Side-chain swaps in a minibinder against an alphaproteobacterial DUF4440 domain-containing protein

The site on this DUF4440 domain-containing protein posed a mixed chemical problem. A binder had to cover aromatic and aliphatic side chains, accommodate nearby charges of both signs, and follow proline-rich loops in which many hydrogen-bonding groups belong to the backbone.

Target sequence: MDDDRVWSFEKSLWTGDPDHYRELVDDECLMALPQPPYVFGGAQAIEAVANTPRWSGVEFDDGRIARPQEGLIVIAYSVKASRGEETYEAHCTSTYRRLSHEEWRVVQHQQTPRILAPVVDEKR

Starting minibinder, 92 residues: GISFSEINRQWQKIFARELQKMKGTKDPLKVKKRLKKALKKFFKKLAKKAKSKKEREKLERNKLYFEQKINNFFAFAGYLSLKYLYKLLDSQ

Backbone model:
């Protein structure tokens, strides 16, 4: 899978519906997300997207691709996502494995959300 | 002025109370909207007690902090996030 295809595949996981997830998410997929239940299997990810509006605007920055062996792709990136007036930012990883000649599946995904620090009084 | 620790303690009580009132609601967007409205009301009350522009600015930044956490909490998980929250309420 070439680099452009990898990034298109990854964007589709942000914008895609439950049927799309069923096609692209590996049976053994594990995800660590900043929302409960925090650790997801593939079936739970499909259920989550069925009940949540999908992102309409998705922008990746600082993307990196590693191919540590044949049939294995690891990516890391920054994302800015939007839907209506809501925005979301995170740093993410995903891992893909090849099932057959042109069939790839995501087996791992993780998001580390960007969170503004609170104002905490330090003096006593 | 009110400390962040006390703001957080009071907000956690409001958050739990609002979730309890909404038990049975399956639409995560309705729950998120209600929580954000409760947050706005809470910070309006705090702002009425503020005595300076500096204190009001601190409150506004802390309101954004909690609003971001609400937004992030519901960003991806939808109904599963809501089921998790309801289970937490029952375990306490």
């Amino acid at each position: 899978m070439d680099d452009d295809r990898v990034w298109s595949f990854e964007k589709s996981l942000w914008t895609g519906d439950p049927d799309h997830y069923r096609e692209l998410v590996d049976d053994e997929c594990l995800m660590a997300l900043p929302q409960p239940p925090y650790v997801f299997g593939g079936a739970q990810a499909i259920e989550a997207v069925a009940n949540t509006p999908r992102w309409s605007g998705v922008e990746f920055d600082d993307g990196r691709i590693a191919r540590p062996q044949e049939g294995l792709i690891v990516i890391a990136y920054s994302v800015k996502a939007s839907r209506g007036e809501e925005t979301y930012e995170a740093h993410c990883t995903s891992t893909y494995r090849r099932l057959s000649h042109e069939e790839w599946r995501v087996v791992q995904h993780q998001q580390t959300p960007r969170i503004l620090a609170p104002v905490v009084d330090e003096k006593r | 002025g009110i400390s962040f620790s006390e703001i957080n303690r009071q907000w956690q009580k409001i958050f739990a109370r609002e979730l309890q009132k909404m038990k049975g609601t399956k639409d995560p967007l309705k729950v998120k909207k209600r929580l954000k409205k409760a947050l706005k009301k809470f910070f309006k009350k705090l702002a009425k007690k503020a005595k300076s522009k500096k204190e009001r600015e601190k409150l506004e930044r802390n309101k954004l902090y909690f609003e971001q956490k609400i937004n992030n909490f519901f960003a991806f998980a939808g109904y599963l996030s809501l089921k998790y929250l309801y289970k937490l309420l029952d375990s306490q």

All structures and outcomes here were predicted computationally, and none was tested by experiment.

In the starting model, binder helix 3 ran along the target loop from Arg114 to Asp121. The following binder loop and helix 4 lay against target Leu33, Pro36, Phe40 and their neighbors. Each trial altered the baseline, meaning the best design so far, and its swaps were carried forward only if they improved on it.

Trial 1. Swapping binder phenylalanine 4 to methionine, tyrosine 65 to serine and phenylalanine 73 to proline was disfavored by the calculation. The original rings had covered target Pro36, Ile115, Pro118 and Val120, and the variant could not be placed reliably. Lost nonpolar surface or a proline distorting helix 3 could have been responsible.

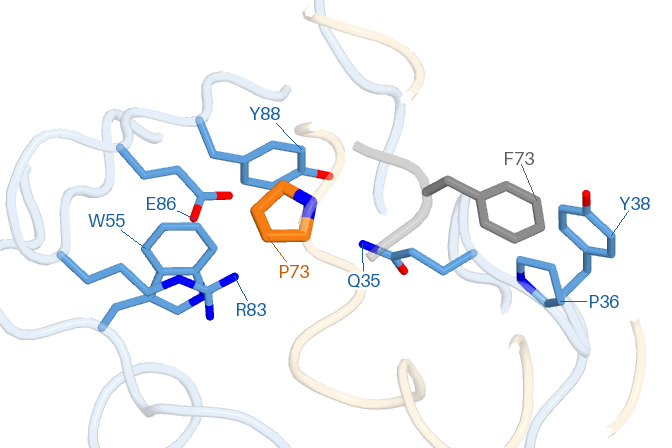
Binder phenylalanine 73 to proline, overlaid on the earlier pose near target Gln35 and Pro36, with the old side chain gray, the new one orange and target residues blue. Dashes in these pictures mark polar contacts in a single prediction; the text follows the consensus of the predictions, so the two can differ.

Trial 2. The modelled interaction got weaker on changing binder phenylalanine 66 to leucine, glutamine 68 to asparagine and serine 81 to asparagine. Phe66 had no steady target contact, but Gln68 had hydrogen-bonded to the target backbone at Arg114 and Leu116, and Ser81 at Pro36. The shorter Asn68 may have fallen out of reach, although the variant's position was too uncertain to tell.

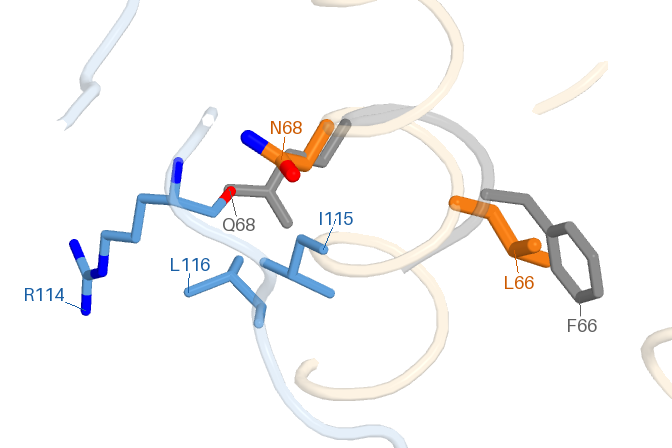
Binder glutamine 68 to asparagine and phenylalanine 66 to leucine, with target Arg114, Ile115 and Leu116.

Trial 3. A binder with serine 3 changed to aspartate, lysine 58 to asparagine and arginine 61 to asparagine underperformed in silico. Both long basic side chains had rested on target Val119, and Lys58 had formed a salt bridge with target Asp121. No dependable arrangement emerged, perhaps because asparagine offers neither their reach nor their charge.

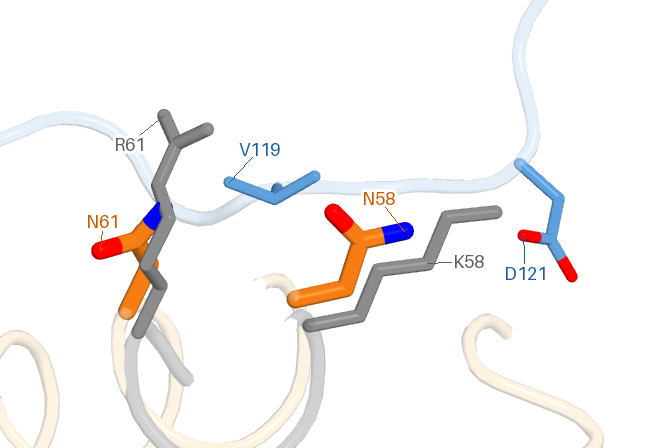
Binder lysine 58 and arginine 61 each swapped to asparagine, with target Val119 and Asp121.

Trial 4. Changing binder leucine 29 to isoleucine, tyrosine 65 to isoleucine and lysine 83 to alanine was predicted to diminish binding. Leu29 had contacted target Pro53, Tyr65 had spanned target Ile115 and Pro118, and Lys83 had only grazed target Glu47. The new complex was poorly defined. Isoleucine branches close to the backbone and may have suited these helical positions less well.

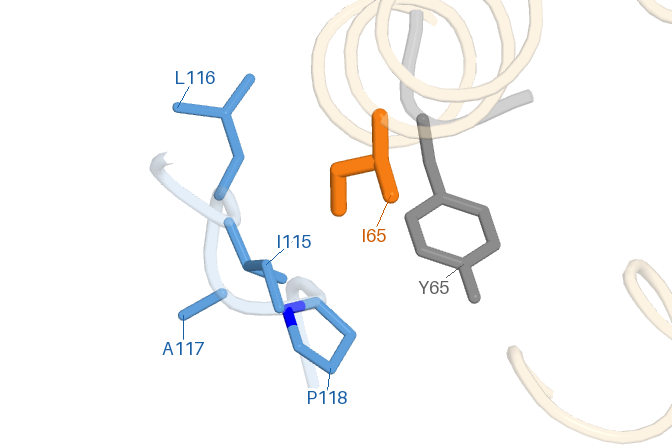
Binder tyrosine 65 to isoleucine, with target Ile115 through Pro118.

Trial 5. Swapping binder leucine 29 to methionine, lysine 58 to leucine and leucine 80 to isoleucine left the modelled interaction about the same. Met29 and Leu58 kept the contacts with target Pro53 and Val119, while Ile80 stayed on target Pro37 and exchanged Phe40 for Gln44 and Glu47. The salt bridge to target Asp121 disappeared, suggesting that it was dispensable, although a new backbone hydrogen bond from binder Phe74 to target Arg83 may have compensated.

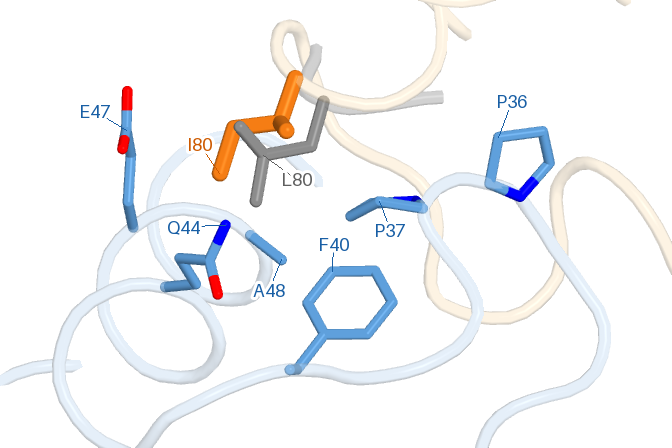
Binder leucine 80 to isoleucine, with target Pro37, Phe40, Gln44 and Glu47.

Trial 6. The calculation was largely indifferent to changing binder isoleucine 2 to threonine, phenylalanine 76 to leucine and tyrosine 79 to glutamine. Where Phe76 had met target Tyr21, Leu33 and Val49, Leu76 met Leu33 and Ala48 and made a backbone hydrogen bond to target Thr52. Gln79 preserved the contact with target Asn51. Neither binder ring appeared essential in this setting.

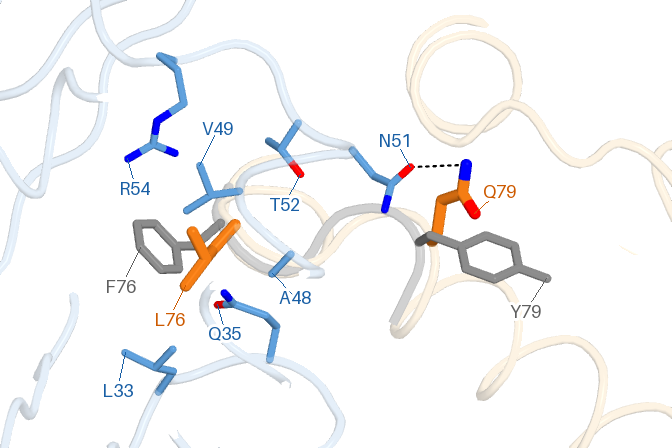
Binder phenylalanine 76 to leucine and tyrosine 79 to glutamine, with target Leu33, Ala48, Asn51 and Thr52.

Trial 7. The single swap of binder phenylalanine 4 to tyrosine performed on a par with the baseline in silico. Either ring lay against target Pro118 and Val120, and the added hydroxyl found no evident partner.

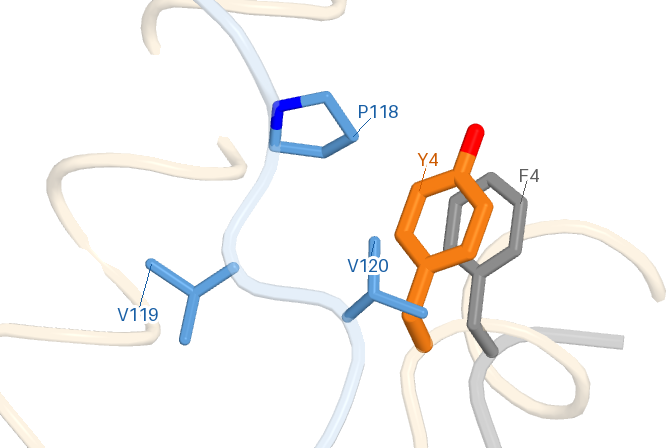
Binder phenylalanine 4 to tyrosine, with target Pro118 through Val120.

Trial 8. Taking binder proline 28 to serine, tyrosine 65 to valine and asparagine 72 to lysine weakened the modelled interaction. Asn72 had sat against target Tyr88, with its backbone hydrogen-bonded to target Gln35. The variant's contacts could not be resolved. As in trials 1 and 4, a smaller residue at binder position 65 accompanied the decline, but other swaps obscured its role.

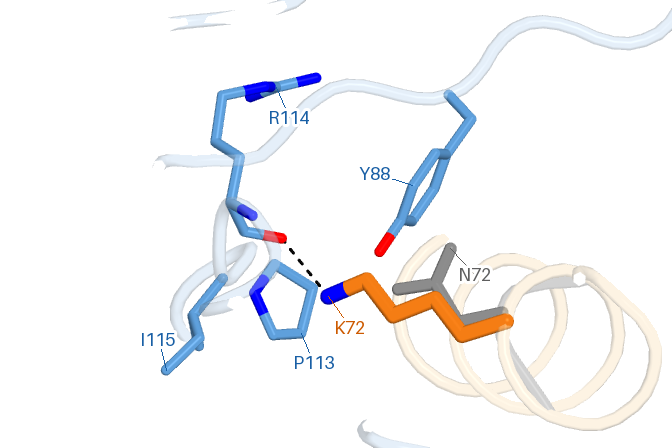
Binder asparagine 72 to lysine, with target Tyr88, Pro113 and Arg114.

Trial 9. The calculation disfavored swapping binder arginine 61 to tyrosine, asparagine 72 to tryptophan and phenylalanine 76 to alanine. The original residues had touched target Val119, Tyr88 and the patch around Leu33, respectively. Without a trustworthy model of the complex, crowding by tryptophan and a gap left by alanine remained conjectures.

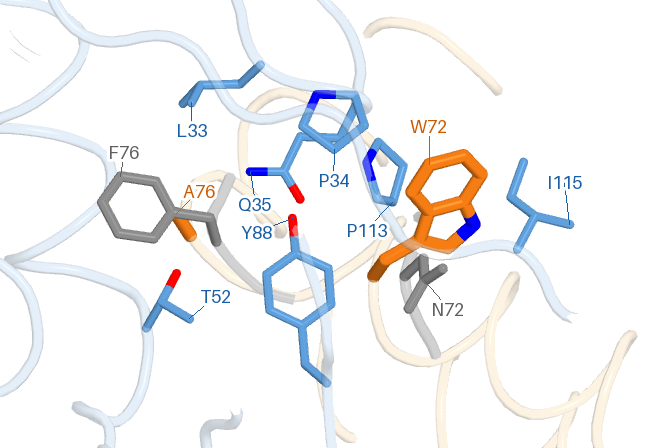
Binder phenylalanine 76 to alanine and asparagine 72 to tryptophan, with target Leu33, Gln35 and Tyr88.

Trial 10. Changing binder leucine 29 to methionine, alanine 75 to glycine and alanine 77 to tyrosine was predicted to boost binding, and this variant became the baseline. Ala77 had reached only target Phe40. Tyr77 nestled among target Tyr21, Met31, Leu33, Phe40, Ala45, Ala48 and Val49 and hydrogen-bonded to Tyr21, taking over some contacts from binder Phe76. Met29 added contact with target Arg83, to which Gly75 kept a backbone hydrogen bond. Filling the hydrophobic pocket was a plausible source of the gain, though no swap was tested alone.

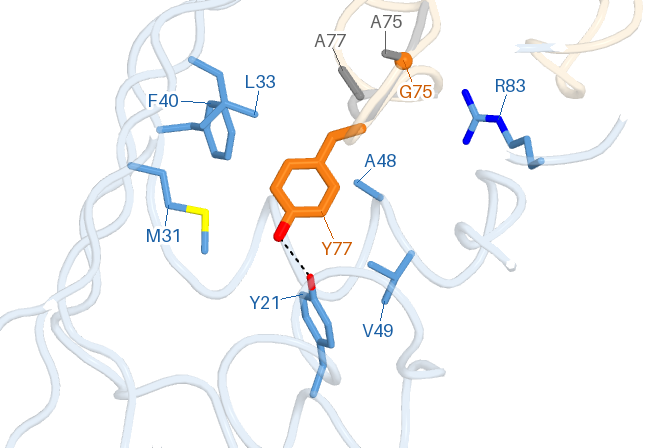
Binder alanine 77 to tyrosine and alanine 75 to glycine, with target Tyr21, Leu33, Phe40 and Arg83.

Trial 11. With binder serine 3 swapped to arginine, tyrosine 65 to methionine and phenylalanine 73 to threonine, predicted binding was essentially unchanged. Arg3 stayed peripheral, Met65 kept target Pro118 and added Leu116, and Thr73 traded contact with target Pro36 for a hydrogen bond to Gln35. A long, flexible nonpolar side chain thus seemed able to replace the ring of Tyr65.

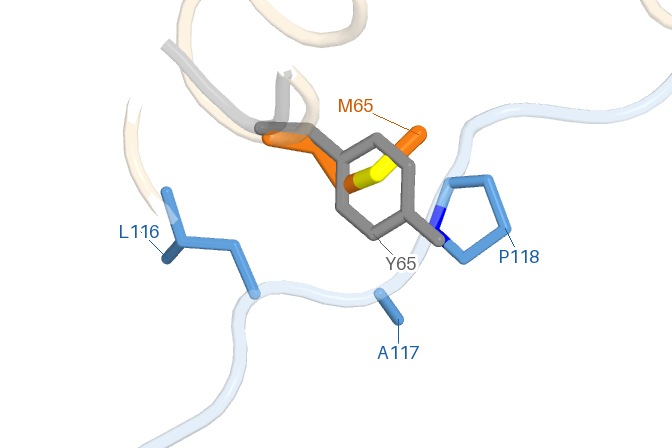
Binder tyrosine 65 to methionine, with target Leu116 through Pro118.

Trial 12. The single swap of binder phenylalanine 73 to aspartate outperformed the baseline in silico and was carried forward. Asp73 touched target Pro36, as the ring had, so its own contacts did not explain the gain. The backbones of binder Phe76 and Tyr77 acquired hydrogen bonds to target Gln35, while bonds from binder Gln68 to target Arg114 and binder Phe74 to target Arg83 were lost. The smaller residue may have let the adjoining binder loop settle differently.

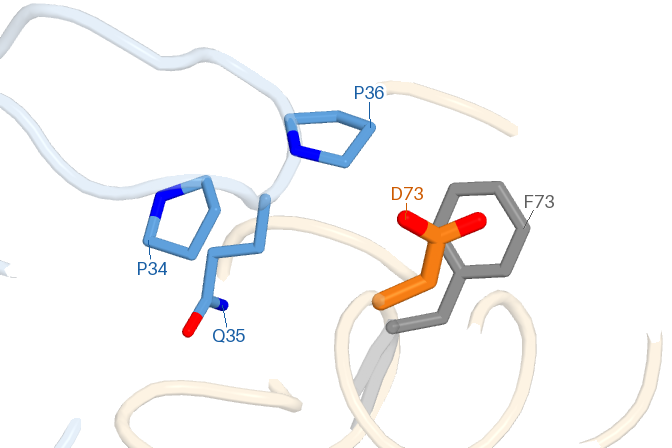
Binder phenylalanine 73 to aspartate, with target Pro34, Gln35 and Pro36.

Trial 13. On changing binder lysine 26 to arginine, tyrosine 77 to tryptophan and leucine 80 to tyrosine, the modelled interaction got much weaker. Trp77 still touched much of the pocket but lost target Met31 and Tyr21, including the hydrogen bond. Tyr80 lost target Phe40 and Gln44, and binder position 26 made no steady contact in either form. The bulkier pair probably fitted this region poorly, though their effects could not be separated.

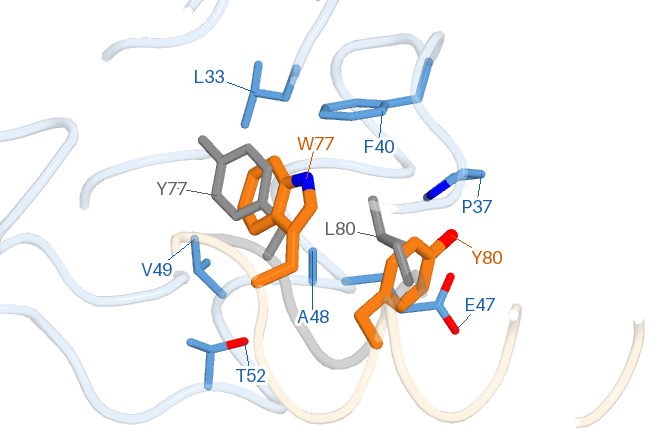
Binder tyrosine 77 to tryptophan and leucine 80 to tyrosine, with target Leu33, Pro37, Phe40 and Ala48.

Trial 14. Swapping binder lysine 32 to threonine, glycine 75 to alanine and lysine 83 to aspartate was disfavored by the calculation. In the baseline, Lys32 had formed a salt bridge with target Glu86, and Lys83 with target Glu47. Both vanished, which may have outweighed the new contacts of Ala75 with target Trp55 and Tyr88 and the removal of a positive charge beside target Arg83.

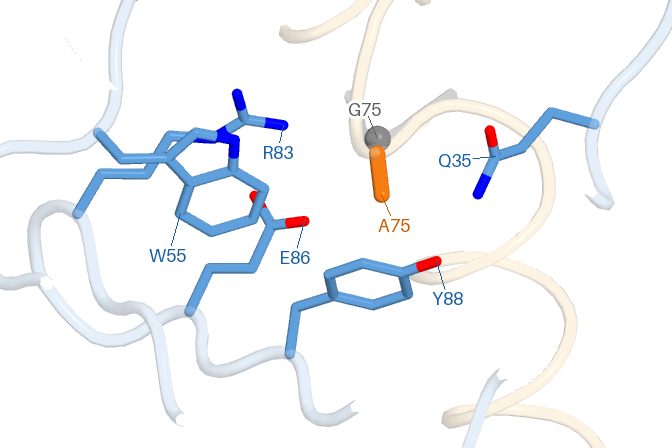
Binder glycine 75 to alanine, with target Trp55, Arg83 and Tyr88.

Trial 15. The single swap of binder asparagine 62 to tryptophan underperformed in silico. Trp62 preserved the hydrogen bond to the backbone of target Val119 but no longer fitted closely against that residue. Binder Phe4, Lys58 and Arg61 also lost interactions with target Val120, Val119 and Ala117, respectively, suggesting that the large ring displaced the target loop.

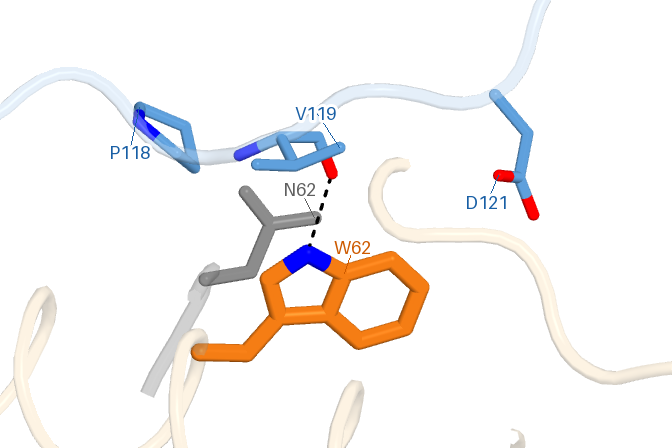
Binder asparagine 62 to tryptophan, with target Pro118, Val119 and Asp121.

Trial 16. Changing binder asparagine 71 to glutamine, phenylalanine 76 to proline and serine 81 to tyrosine was predicted to boost binding greatly, giving a new baseline. Asn71 had only brushed target Glu86, whereas the longer Gln71 hydrogen-bonded to the backbone of target Thr87. Pro76 gave up target Leu13, Trp14 and Trp55, kept Leu33 and Gln111, and gained Tyr88 and a backbone hydrogen bond to Arg54. Tyr81 remained on target Pro36 without the serine's hydrogen bonds. Binder Gln68 and Asn72 also gained bonds to the backbone of target Arg114. Proline may have stiffened the binder loop in a suitable shape, but the gain belonged to the combination.

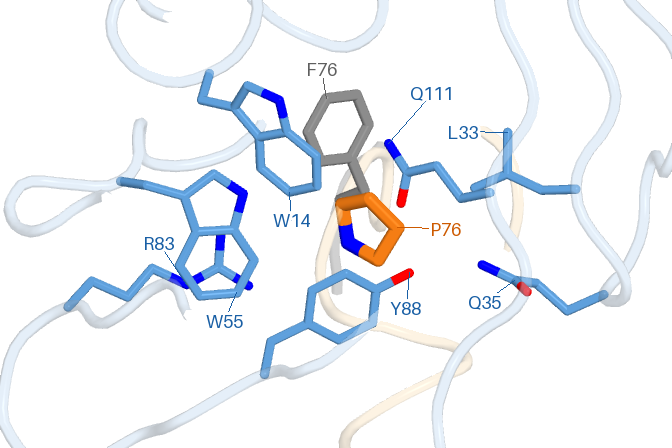
Binder phenylalanine 76 to proline, with target Trp14, Leu33, Trp55, Tyr88 and Gln111.

Trial 17. Swapping binder asparagine 62 to serine made the modelled interaction weaker. Ser62 scarcely reached target Val119 and lacked the hydrogen bond to its backbone, and binder Lys58 and Arg61 also lost contact with that valine. Together with trial 15, this suggested that the position called for both asparagine's hydrogen bonding and its intermediate size.

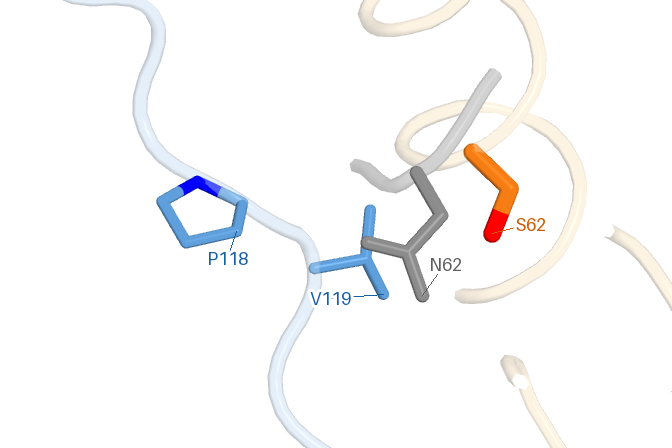
Binder asparagine 62 to serine, with target Pro118 and Val119.

The best design was that of trial 16, which also carried the swaps from trials 10 and 12. It far outperformed the starting binder in silico, and its interface was predicted with confidence.

Final sequence: GISFSEINRQWQKIFARELQKMKGTKDPMKVKKRLKKALKKFFKKLAKKAKSKKEREKLERNKLYFEQKIQNDFGPYGYLYLKYLYKLLDSQ

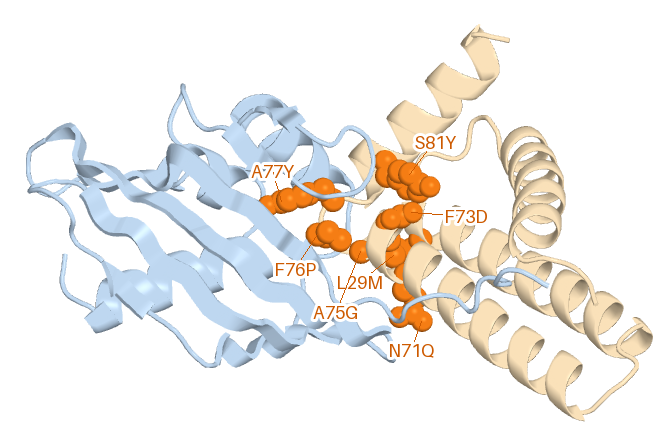
The whole final complex, with the target pale blue, the binder pale orange and side chains that differ from the start as orange spheres.

Overall, the predictions favored a binder that filled the target pocket around Tyr21, Leu33 and Phe40 with a ring able to hydrogen-bond, as binder Tyr77 did, with Leu80 alongside. Just before it in the binder, aspartate was preferred to phenylalanine at position 73. Gln71, Gly75, Pro76, Met29 and Tyr81, like Tyr77 itself, were supported only as parts of combinations.

Along the target loop from Arg114 to Val120, the favored design used the amides of binder Asn62, Gln68 and Asn72 to engage the backbone. Nonpolar cover came from phenylalanine or tyrosine at binder position 4 and tyrosine or methionine at 65. Elsewhere, binder Lys32 and Lys83 paired with target glutamates.

The clearest changes to avoid, according to the predictions, were tryptophan and serine at binder position 62. Combined swaps also argued against enlarging binder positions 77 and 80 together, shortening 65 or 68, placing asparagine at both 58 and 61, and removing both lysines that faced the target's glutamates.